# Redesigning a minibinder against a thioesterase domain

The target is a thioesterase domain-containing protein from Alicyclobacillus: MRFILQPLDQFLGFQYQRLSSARVLILLQLKPIHFNSVGVVHGGIISTMVDVAMSNLVEADENGVQRAVTTDLHTTFVTGATGEMLAAEASIVKQGRRLMYAECEVRNDQDQLVARSVGTFFMKQTE

The starting minibinder, which serves as the first baseline: MIARSKTEEEAKEQVEAFAKEKGEKVVESFKIISPNPSPKTGKPLIFYLYLFDQGDYLLIWQDA

Modelled complex:
Amino acid sequence: MRFILQPLDQFLGFQYQRLSSARVLILLQLKPIHFNSVGVVHGGIISTMVDVAMSNLVEADENGVQRAVTTDLHTTFVTGATGEMLAAEASIVKQGRRLMYAECEVRNDQDQLVARSVGTFFMKQTE
Amino acid sequence: MIARSKTEEEAKEQVEAFAKEKGEKVVESFKIISPNPSPKTGKPLIFYLYLFDQGDYLLIWQDA
């Protein structure tokens, strides 16, 4: 299944792996640019990471263009993220014809939960 | 599950231990090299991802 091709992911350093037809893993090696002024990973980086992870639950088209768009994203930051890497695992909760509900968990290099997210995605259908 | 290893050999030992403990078998494995070198070592972070026959995965990262 194809992943979404977008420049922001490459700039941030996201790497993708499909665990199954309903589960995606996004990997990130942490770099100084990812951290906020208090020394933990910026909430915006984590929010981008979970959005990318859940968006990739839907296979991209042949040009790497996403077939679903985010309509709602809610992220709870459980603990400040530090360390060498983050992994975001996204899963389909409910796949409808027009809407997909998804969830995502972000864990650090010590396998600690640092964020949990839910999202709703609108399916861009072509006829 | 996420774990750390210092060597590829240690990662293989962790995979065997996980498989034995859970009663699962590896069905796929991936070596994923981070696109950017670490500022500290000049080498990329390496991820070893193992997928198991019962749906579990083990992600082992290696500080190069």
């Amino acid at each position: 299944m194809r992943f979404i091709l977008q420049p922001l992911d490459q700039f941030l350093g996201f790497q993708y792996q499909r665990l199954s037809s309903a589960r995606v893993l996004i990997l990130l090696q942490l770099k100084p640019i990812h951290f906020n002024s208090v020394g933990v990973v910026h909430g915006g980086i984590i929010s981008t990471m979970v959005d990318v992870a859940m968006s990739n639950l839907v296979e991209a088209d042949e040009n790497g263009v996403q077939r679903a768009v985010t309509t709602d994203l809610h992220t709870t930051f459980v603990t400040g993220a530090t360390g060498e890497m983050l992994a975001a695992e996204a899963s389909i909760v409910k796949q409808g014809r027009r809407l997909m509900y998804a969830e995502c968990e972000v864990r650090n290099d010590q396998d600690q939960l640092v964020a949990r997210s839910v999202g709703t995605f609108f399916m861009k259908q072509t006829e | 599950m996420i774990a750390r290893s210092k060597t590829e050999e240690e990662a293989k030992e962790q995979v065997e231990a996980f498989a034995k403990e859970k009663g699962e078998k590896v069905v796929e494995s991936f070596k994923i090299i981070s696109p950017n070198p670490s500022p500290k070592t000049g080498k990329p972070l390496i991820f070893y991802l193992y997928l198991f026959d019962q749906g579990d995965y083990l992600l082992i990262w290696q500080d190069a």

Both the structures and the effects described here are what a structure prediction model expects, not measurements, and real binding may differ.

## S34A, F47Y and L51F

What happens when a loop serine loses its hydroxyl while two strand 3 residues, F47 and L51, change their rings and bulk? The mutant shows a large predicted loss, so the baseline stays. S34 hydrogen-bonds to the target's Q29, F47 packs against the target's L27 and M85, and L51 only grazes R18 and L19. The mutant has no reliably predicted placement, so its new contacts can't be read. F47Y may hurt by putting a polar group into a greasy contact, but the three substitutions are not separated.

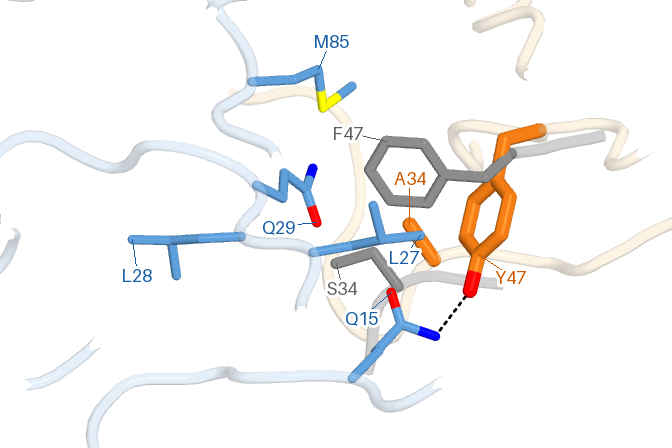
Close-up of F47Y and S34A near the target's Q15, L27, L28, Q29 and M85, with the old side chains gray, the new ones orange and the target's residues blue. Dashes in these pictures mark polar contacts in a single prediction; the text goes by what most predictions agree on, which may be fewer bonds.

## I2M and L49M

Can methionine stand in for I2 on strand 1 and L49 on strand 3? This pair brings a plain predicted loss, and the baseline is kept. I2 packs against the target's M85, R107, D109 and D111, while its backbone hydrogen-bonds to D111. L49 sits against the target's Q17, L19 and L25. Methionine is also hydrophobic, so shape may matter here as well as greasiness, though the model is unsure where this mutant docks.

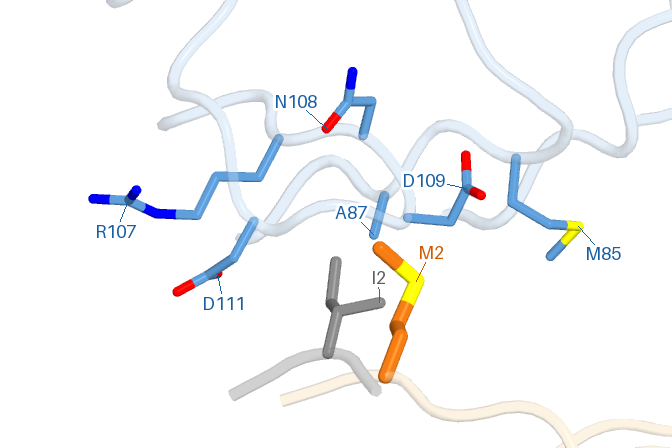
Close-up of I2M with the target's M85, A87, R107, N108, D109 and D111.

## I32Y and L59K

How does the binder take a tyrosine at I32 on strand 2 and a lysine at L59 on strand 4? The answer is a large predicted loss, with no change to the baseline. Both original residues pack on the target's L27, and I32 also meets Q15. A charged lysine is probably a poor partner for L27. With no dependable pose for the mutant, the share of each substitution stays open.

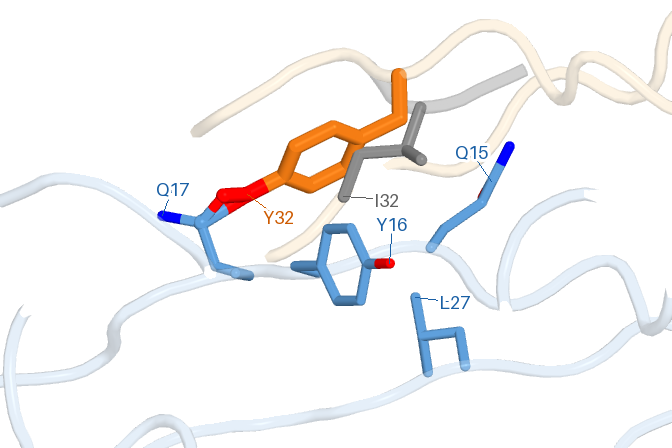
Close-up of I32Y with the target's Q15, Y16, Q17 and L27.

## N36L, L49F and L59F

Would more hydrophobic bulk help, with leucine at loop position 36 and phenylalanine at 49 and 59? The model expects a large loss, and the mutant is dropped. Beforehand, N36 packs on the target's K31, L49 on Q17, L19 and L25, and L59 on L27. The larger rings may not fit where leucines already pack, but the predicted placement is too uncertain to show which substitution matters most.

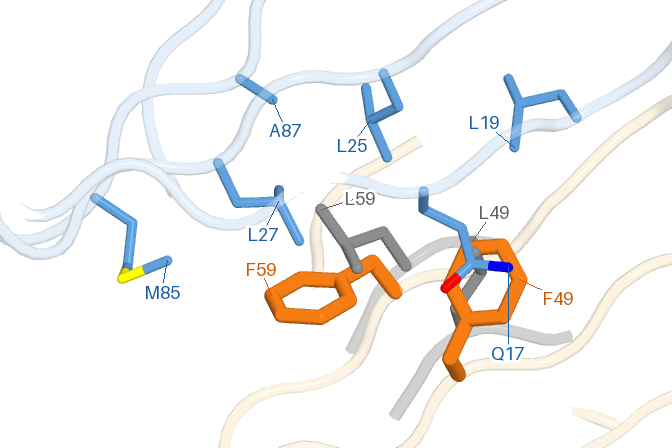
Close-up of L49F and L59F with the target's Q17, L19, L25, L27, M85 and A87.

## P35I and Y57V

What if the loop proline P35 becomes isoleucine and the strand 4 tyrosine Y57 becomes valine? Together they give a large predicted loss, and the baseline stands. P35 rests on the target's Q15. Y57 packs on L19, L25 and E89 and hydrogen-bonds to E89. Valine is much smaller than tyrosine and probably cannot cover the same surface. No trustworthy pose emerges, and P35I could contribute too.

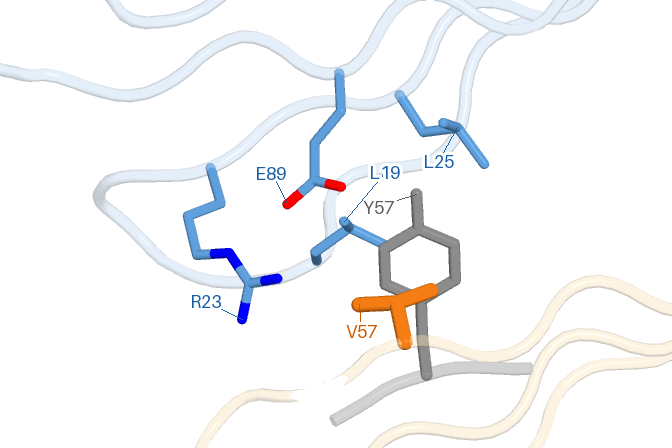
Close-up of Y57V with the target's L19, R23, L25 and E89.

## I33N, L59W and W61R

Can strand 4 swap a tryptophan in at 59 and out at 61, while I33 on strand 2 turns polar? A large predicted loss follows, so nothing is carried forward. W61 packs on the target's E84, M85 and D109 and hydrogen-bonds to the backbone of D109. L59 covers L27, and I33 offers a backbone hydrogen bond to Q15. Arginine's positive charge might suit E84 and D109, but it gives up tryptophan's broad aromatic surface. The mutant's docking is unresolved, as is the blame.

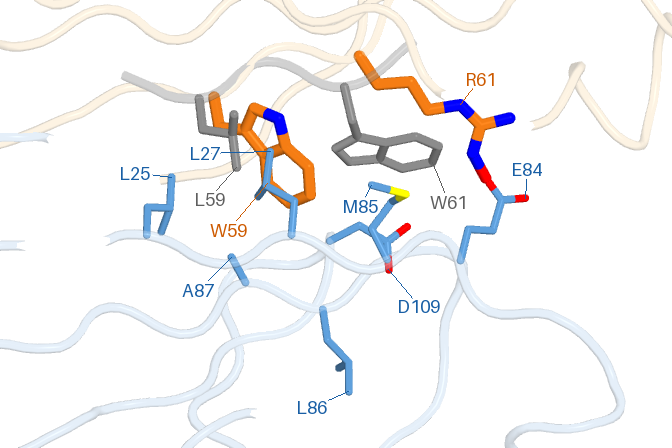
Close-up of L59W and W61R with the target's L25, L27, E84, M85, L86, A87 and D109.

## A11V and L45I

What do two modest hydrophobic swaps do, one on helix 1 and one on strand 3? This mutant earns a predicted gain and becomes the new baseline. Position 11 has no steady target contact before or after. L45 packs on the target's Q29 and M85, whereas I45 only brushes Q29, so the local contacts don't explain the gain. Elsewhere, the binder's R4 forms a salt bridge with the target's E84, which may help, while W61 loses its hydrogen bond to D109. The two substitutions are not tested apart.

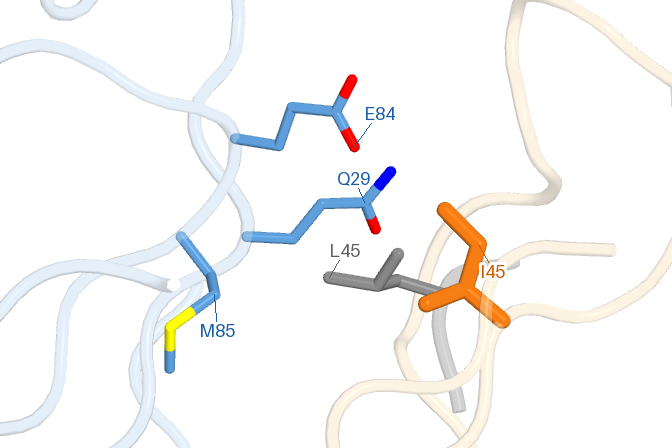
Close-up of L45I with the target's Q29, E84 and M85.

## P37V and D63Y

Does it matter if a loop proline becomes valine and an acidic residue near the end of strand 4 becomes tyrosine? It does: there is a further predicted gain, and both substitutions join the baseline. D63 sits close to the target's E84, with like charges facing each other. Y63 instead hydrogen-bonds to E84, and removing that repulsion is a likely benefit. V37 still just touches Q29. N36 gains a hydrogen bond to the backbone of the target's L12, although R4's salt bridge to E84 disappears.

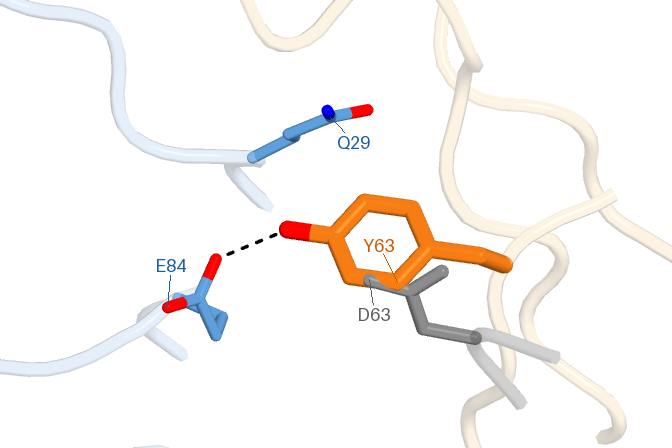
Close-up of D63Y with the target's Q29 and E84.

## N36S, V37F and K43R

How well does the loop tolerate a shorter residue at 36, a ring at 37 and arginine at 43? The result is a predicted loss, and the baseline remains. N36 hydrogen-bonds to the target's Q29 and the backbone of L12, and packs on Q29 and K31. S36 holds none of these, perhaps because serine is too short. F37 does pack on K31, and R43 keeps the backbone hydrogen bond to Q29. The binder's P39 also loses its contact with P32, so the loop substitutions cannot be judged singly.

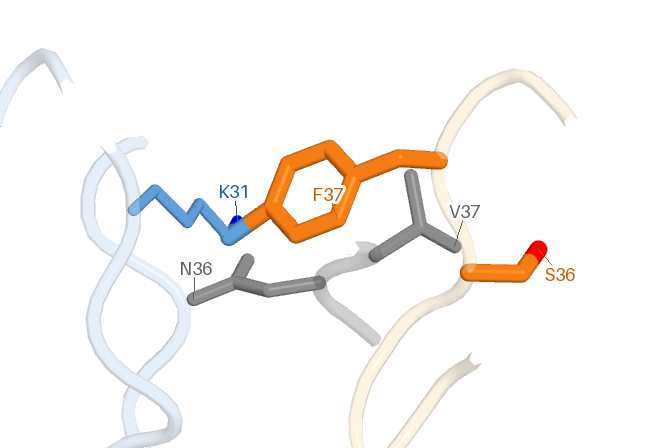
Close-up of N36S and V37F at the target's K31, with the old binder laid onto the new pose.

## M1N, I2V and L59F

What follows from changing the first two residues of strand 1 and placing phenylalanine at 59 again? The mutant suffers a large predicted loss and is set aside. M1 lightly touches the target's D111. I2 packs on M85, R107, D109 and D111, and L59 on L27. Valine is slightly smaller than isoleucine and may fill the site less well. Since the model can't place this mutant firmly, L59F remains just as plausible a cause.

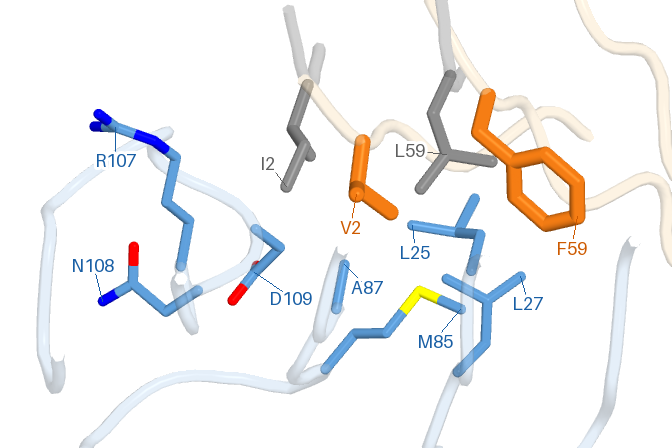
Close-up of I2V and L59F with the target's L25, L27, M85, A87, R107, N108 and D109.

## S5A and L51I

Can S5 on strand 1 lose its hydroxyl while L51 on strand 3 becomes isoleucine? A large predicted loss says the pair does not work, and the baseline holds. S5 has no steady target contact, and residue 51 packs on the target's L19 either way. R4 gains a salt bridge with the target's D109, but I32, S34 and P35 lose their packing on Q15, Q29 and G13. Why the contacts shift is not clear from the substituted sites.

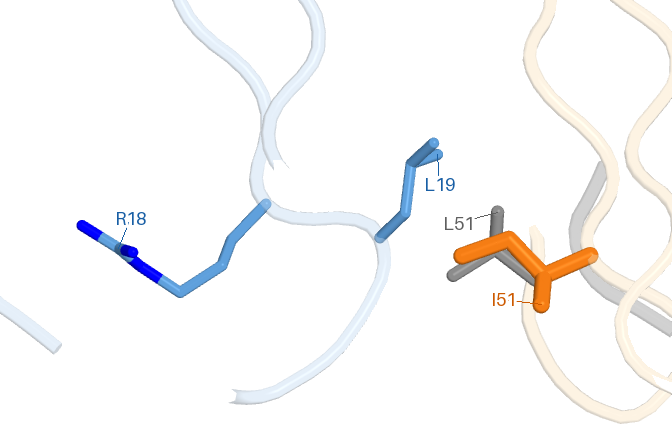
Close-up of L51I with the target's R18 and L19.

## F30H and L51I

And if L51I is paired instead with histidine at F30 on strand 2? There is no predicted change to speak of, so the baseline is not replaced. H30 still packs on the target's Q17, as F30 does, and I51 still packs on L19. Histidine is also an aromatic ring, which may be why it can take over against a polar glutamine.

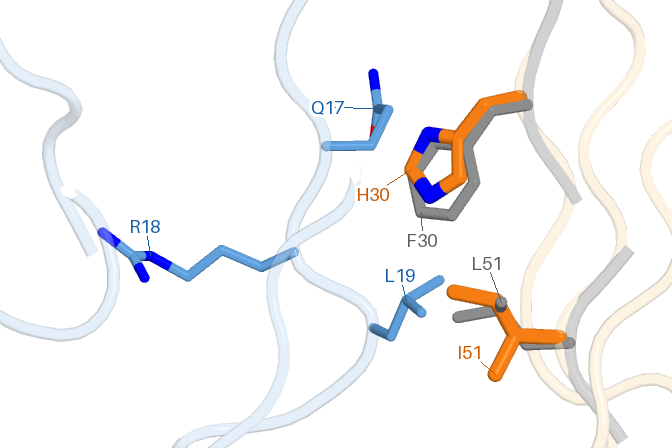
Close-up of L51I and F30H with the target's Q17, R18 and L19.

## I2H and W61F

What becomes of two busy positions when I2 turns into histidine and W61 into phenylalanine? A large predicted loss, leaving the baseline as it was. I2 packs on the target's M85, R107, D109 and D111, and W61 on E84, M85 and D109. Phenylalanine stays aromatic but is smaller than tryptophan, and histidine is more polar than isoleucine. Either could weaken the fit, and the predicted pose is too vague to choose.

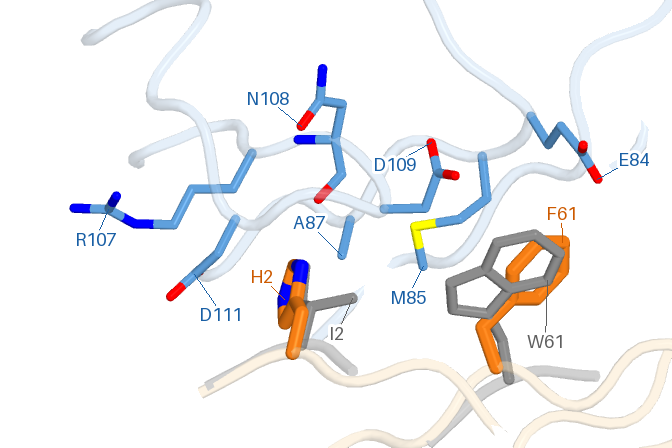
Close-up of I2H and W61F with the target's E84, M85, A87, R107, N108, D109 and D111.

## E8D, S29A and L51I

Do small substitutions on helix 1 and strand 2, alongside L51I, make a difference? The prediction stays level, and the baseline is unchanged. Neither E8 nor S29 has a steady target contact, before or after, and I51 packs on the target's L19 as leucine does. L51I has now been neutral in two pairings, which makes S5A the likelier source of the earlier loss with L51I.

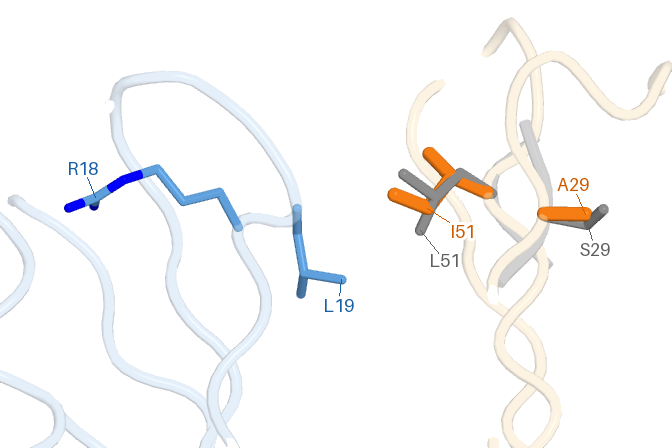
Close-up of L51I and S29A with the target's R18 and L19.

## M1P and Y57N

Could asparagine replace the tyrosine at 57, with proline at the first residue? The model predicts a large loss, and the mutant goes no further. In this baseline Y57 packs on the target's L19 and L25. N57 hydrogen-bonds to E89 but no longer packs on either leucine, a likely cost of a small polar side chain here. P1 touches D111 as lightly as M1 does, while N36 loses its hydrogen bond to the backbone of L12.

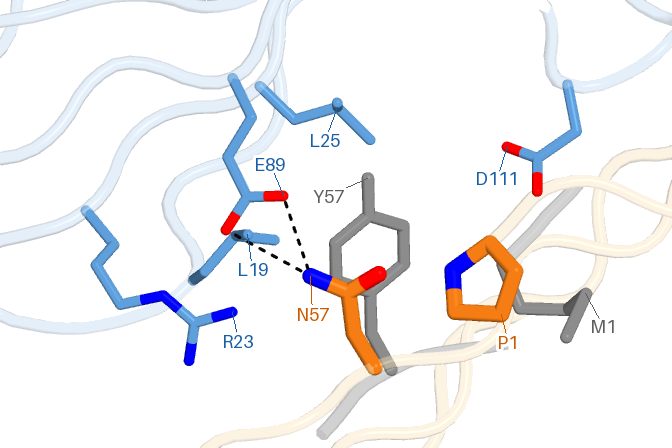
Close-up of Y57N and M1P with the target's L19, R23, L25, E89 and D111.

## F30H, Y48H and Q62K

What if F30H returns with histidine at 48 on strand 3 and lysine at 62 on strand 4? This time there is a predicted gain, and all three substitutions enter the baseline. H30 packs on the target's Q17 just as F30 does, and positions 48 and 62 have no steady target contact in either version. The contacts therefore don't explain the improvement. F30H alongside L51I is neutral, so Y48H, Q62K or the combination may matter.

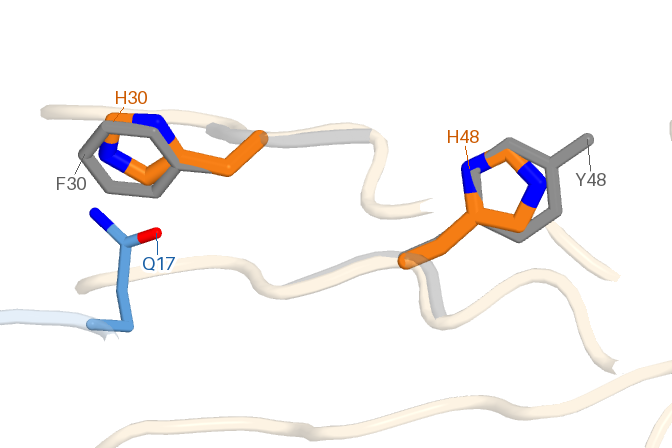
Close-up of F30H and Y48H with the target's Q17.

## V15A and Y57V

Is valine at 57 any different in this newer baseline, with V15 on helix 1 trimmed to alanine? The pair produces a predicted loss, and the baseline stays put. V15 has no steady target contact. Y57 packs on the target's L19 and L25, but V57 merely skims L19 and R23, consistent with its smaller size. L49 also lets go of L19, and N36 loses its hydrogen bond to the backbone of L12.

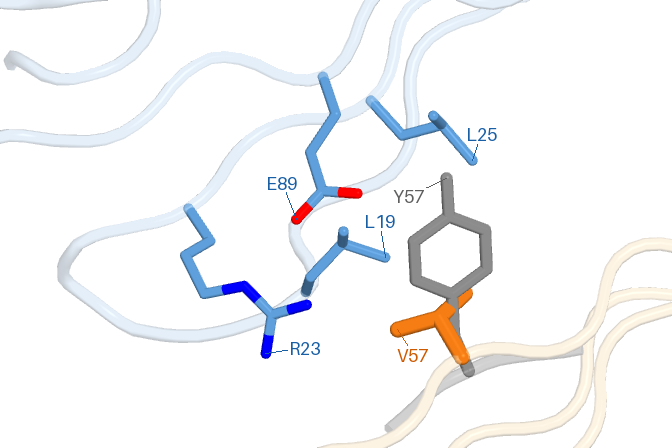
Close-up of Y57V with the target's L19, R23, L25 and E89.

## E13R, V15A and K31R

What do substitutions at E13 and V15 on helix 1 and K31 on strand 2 achieve? Essentially nothing in the prediction, so the baseline is retained. None of the three positions has a steady target contact before or after, which fits the flat result. Because V15A is harmless in this company, the preceding loss more likely comes from Y57V.

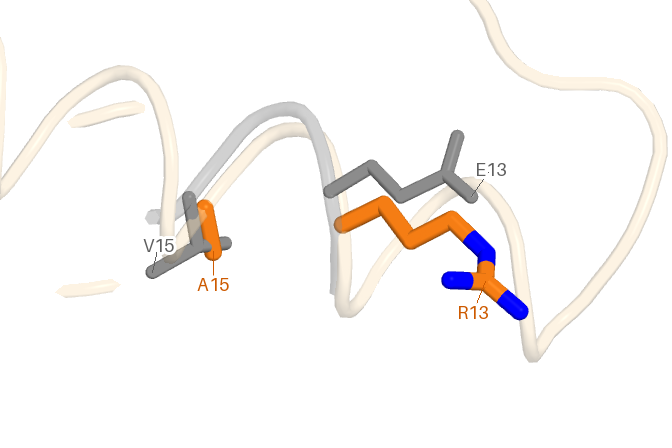
Close-up of E13R and V15A, with no target residue close enough to be drawn.

## K40M and L59M

Does L59 accept methionine, with K40 in the loop changed the same way? The model sees no real difference, and the baseline is not replaced. M59 keeps L59's packing on the target's L27 and adds M85, while I2 loses its own contact with M85. K40's faint touch on E84 vanishes. Methionine is flexible and hydrophobic, which may be why it is tolerated at 59.

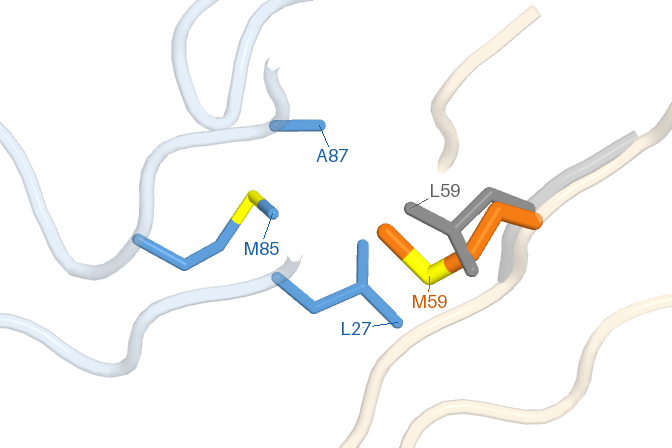
Close-up of L59M with the target's L27, M85 and A87.

## The overall best

The last baseline is the overall best, carrying A11V, F30H, P37V, L45I, Y48H, Q62K and D63Y, with a large predicted gain over the start: MIARSKTEEEVKEQVEAFAKEKGEKVVESHKIISPNVSPKTGKPIIFHLYLFDQGDYLLIWKYA

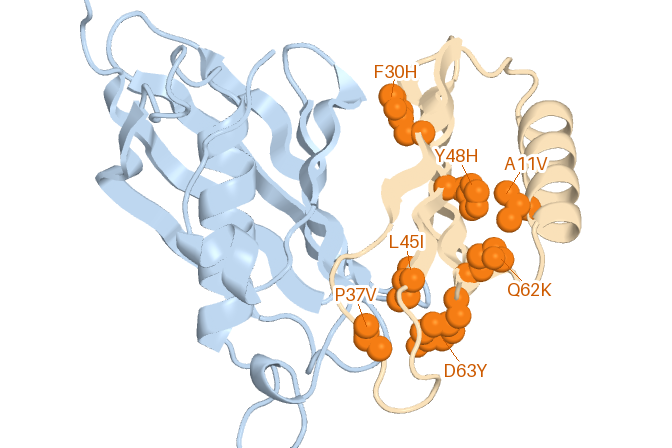
The whole final complex, with the target pale blue, the binder pale orange and the side chains that differ from the start shown as orange spheres.

## What this target wants from a binder

The predictions favor a hydrophobic face built from the binder's strands. L49, L51, Y57 and L59 cover the target's L19, L25 and L27, with F47 reaching L27 and M85. Position 57 seems to need a large aromatic side chain, as valine and asparagine both lose its packing. Position 59 tolerates methionine, while lysine, phenylalanine and tryptophan appear only in losing mutants, always with other substitutions. Position 51 accepts leucine or isoleucine.

At the edge, I2 and W61 meet M85 and D109. Every replacement tried at either position is part of a loss, so keeping both is the safer choice, though neither is tested alone. Near E84, avoid another negative charge: tyrosine at 63 is favored over aspartate, with P37V as a companion change.

In the loop, a polar side chain long enough to reach Q29 and the backbone of L12 suits position 36, where asparagine remains the best supported choice. S34 also hydrogen-bonds to Q29, and is worth keeping.

Away from the interface, substitutions are often neutral but not always safe: S5A coincides with a large loss, and the gain with Y48H and Q62K has no explanation in the contacts.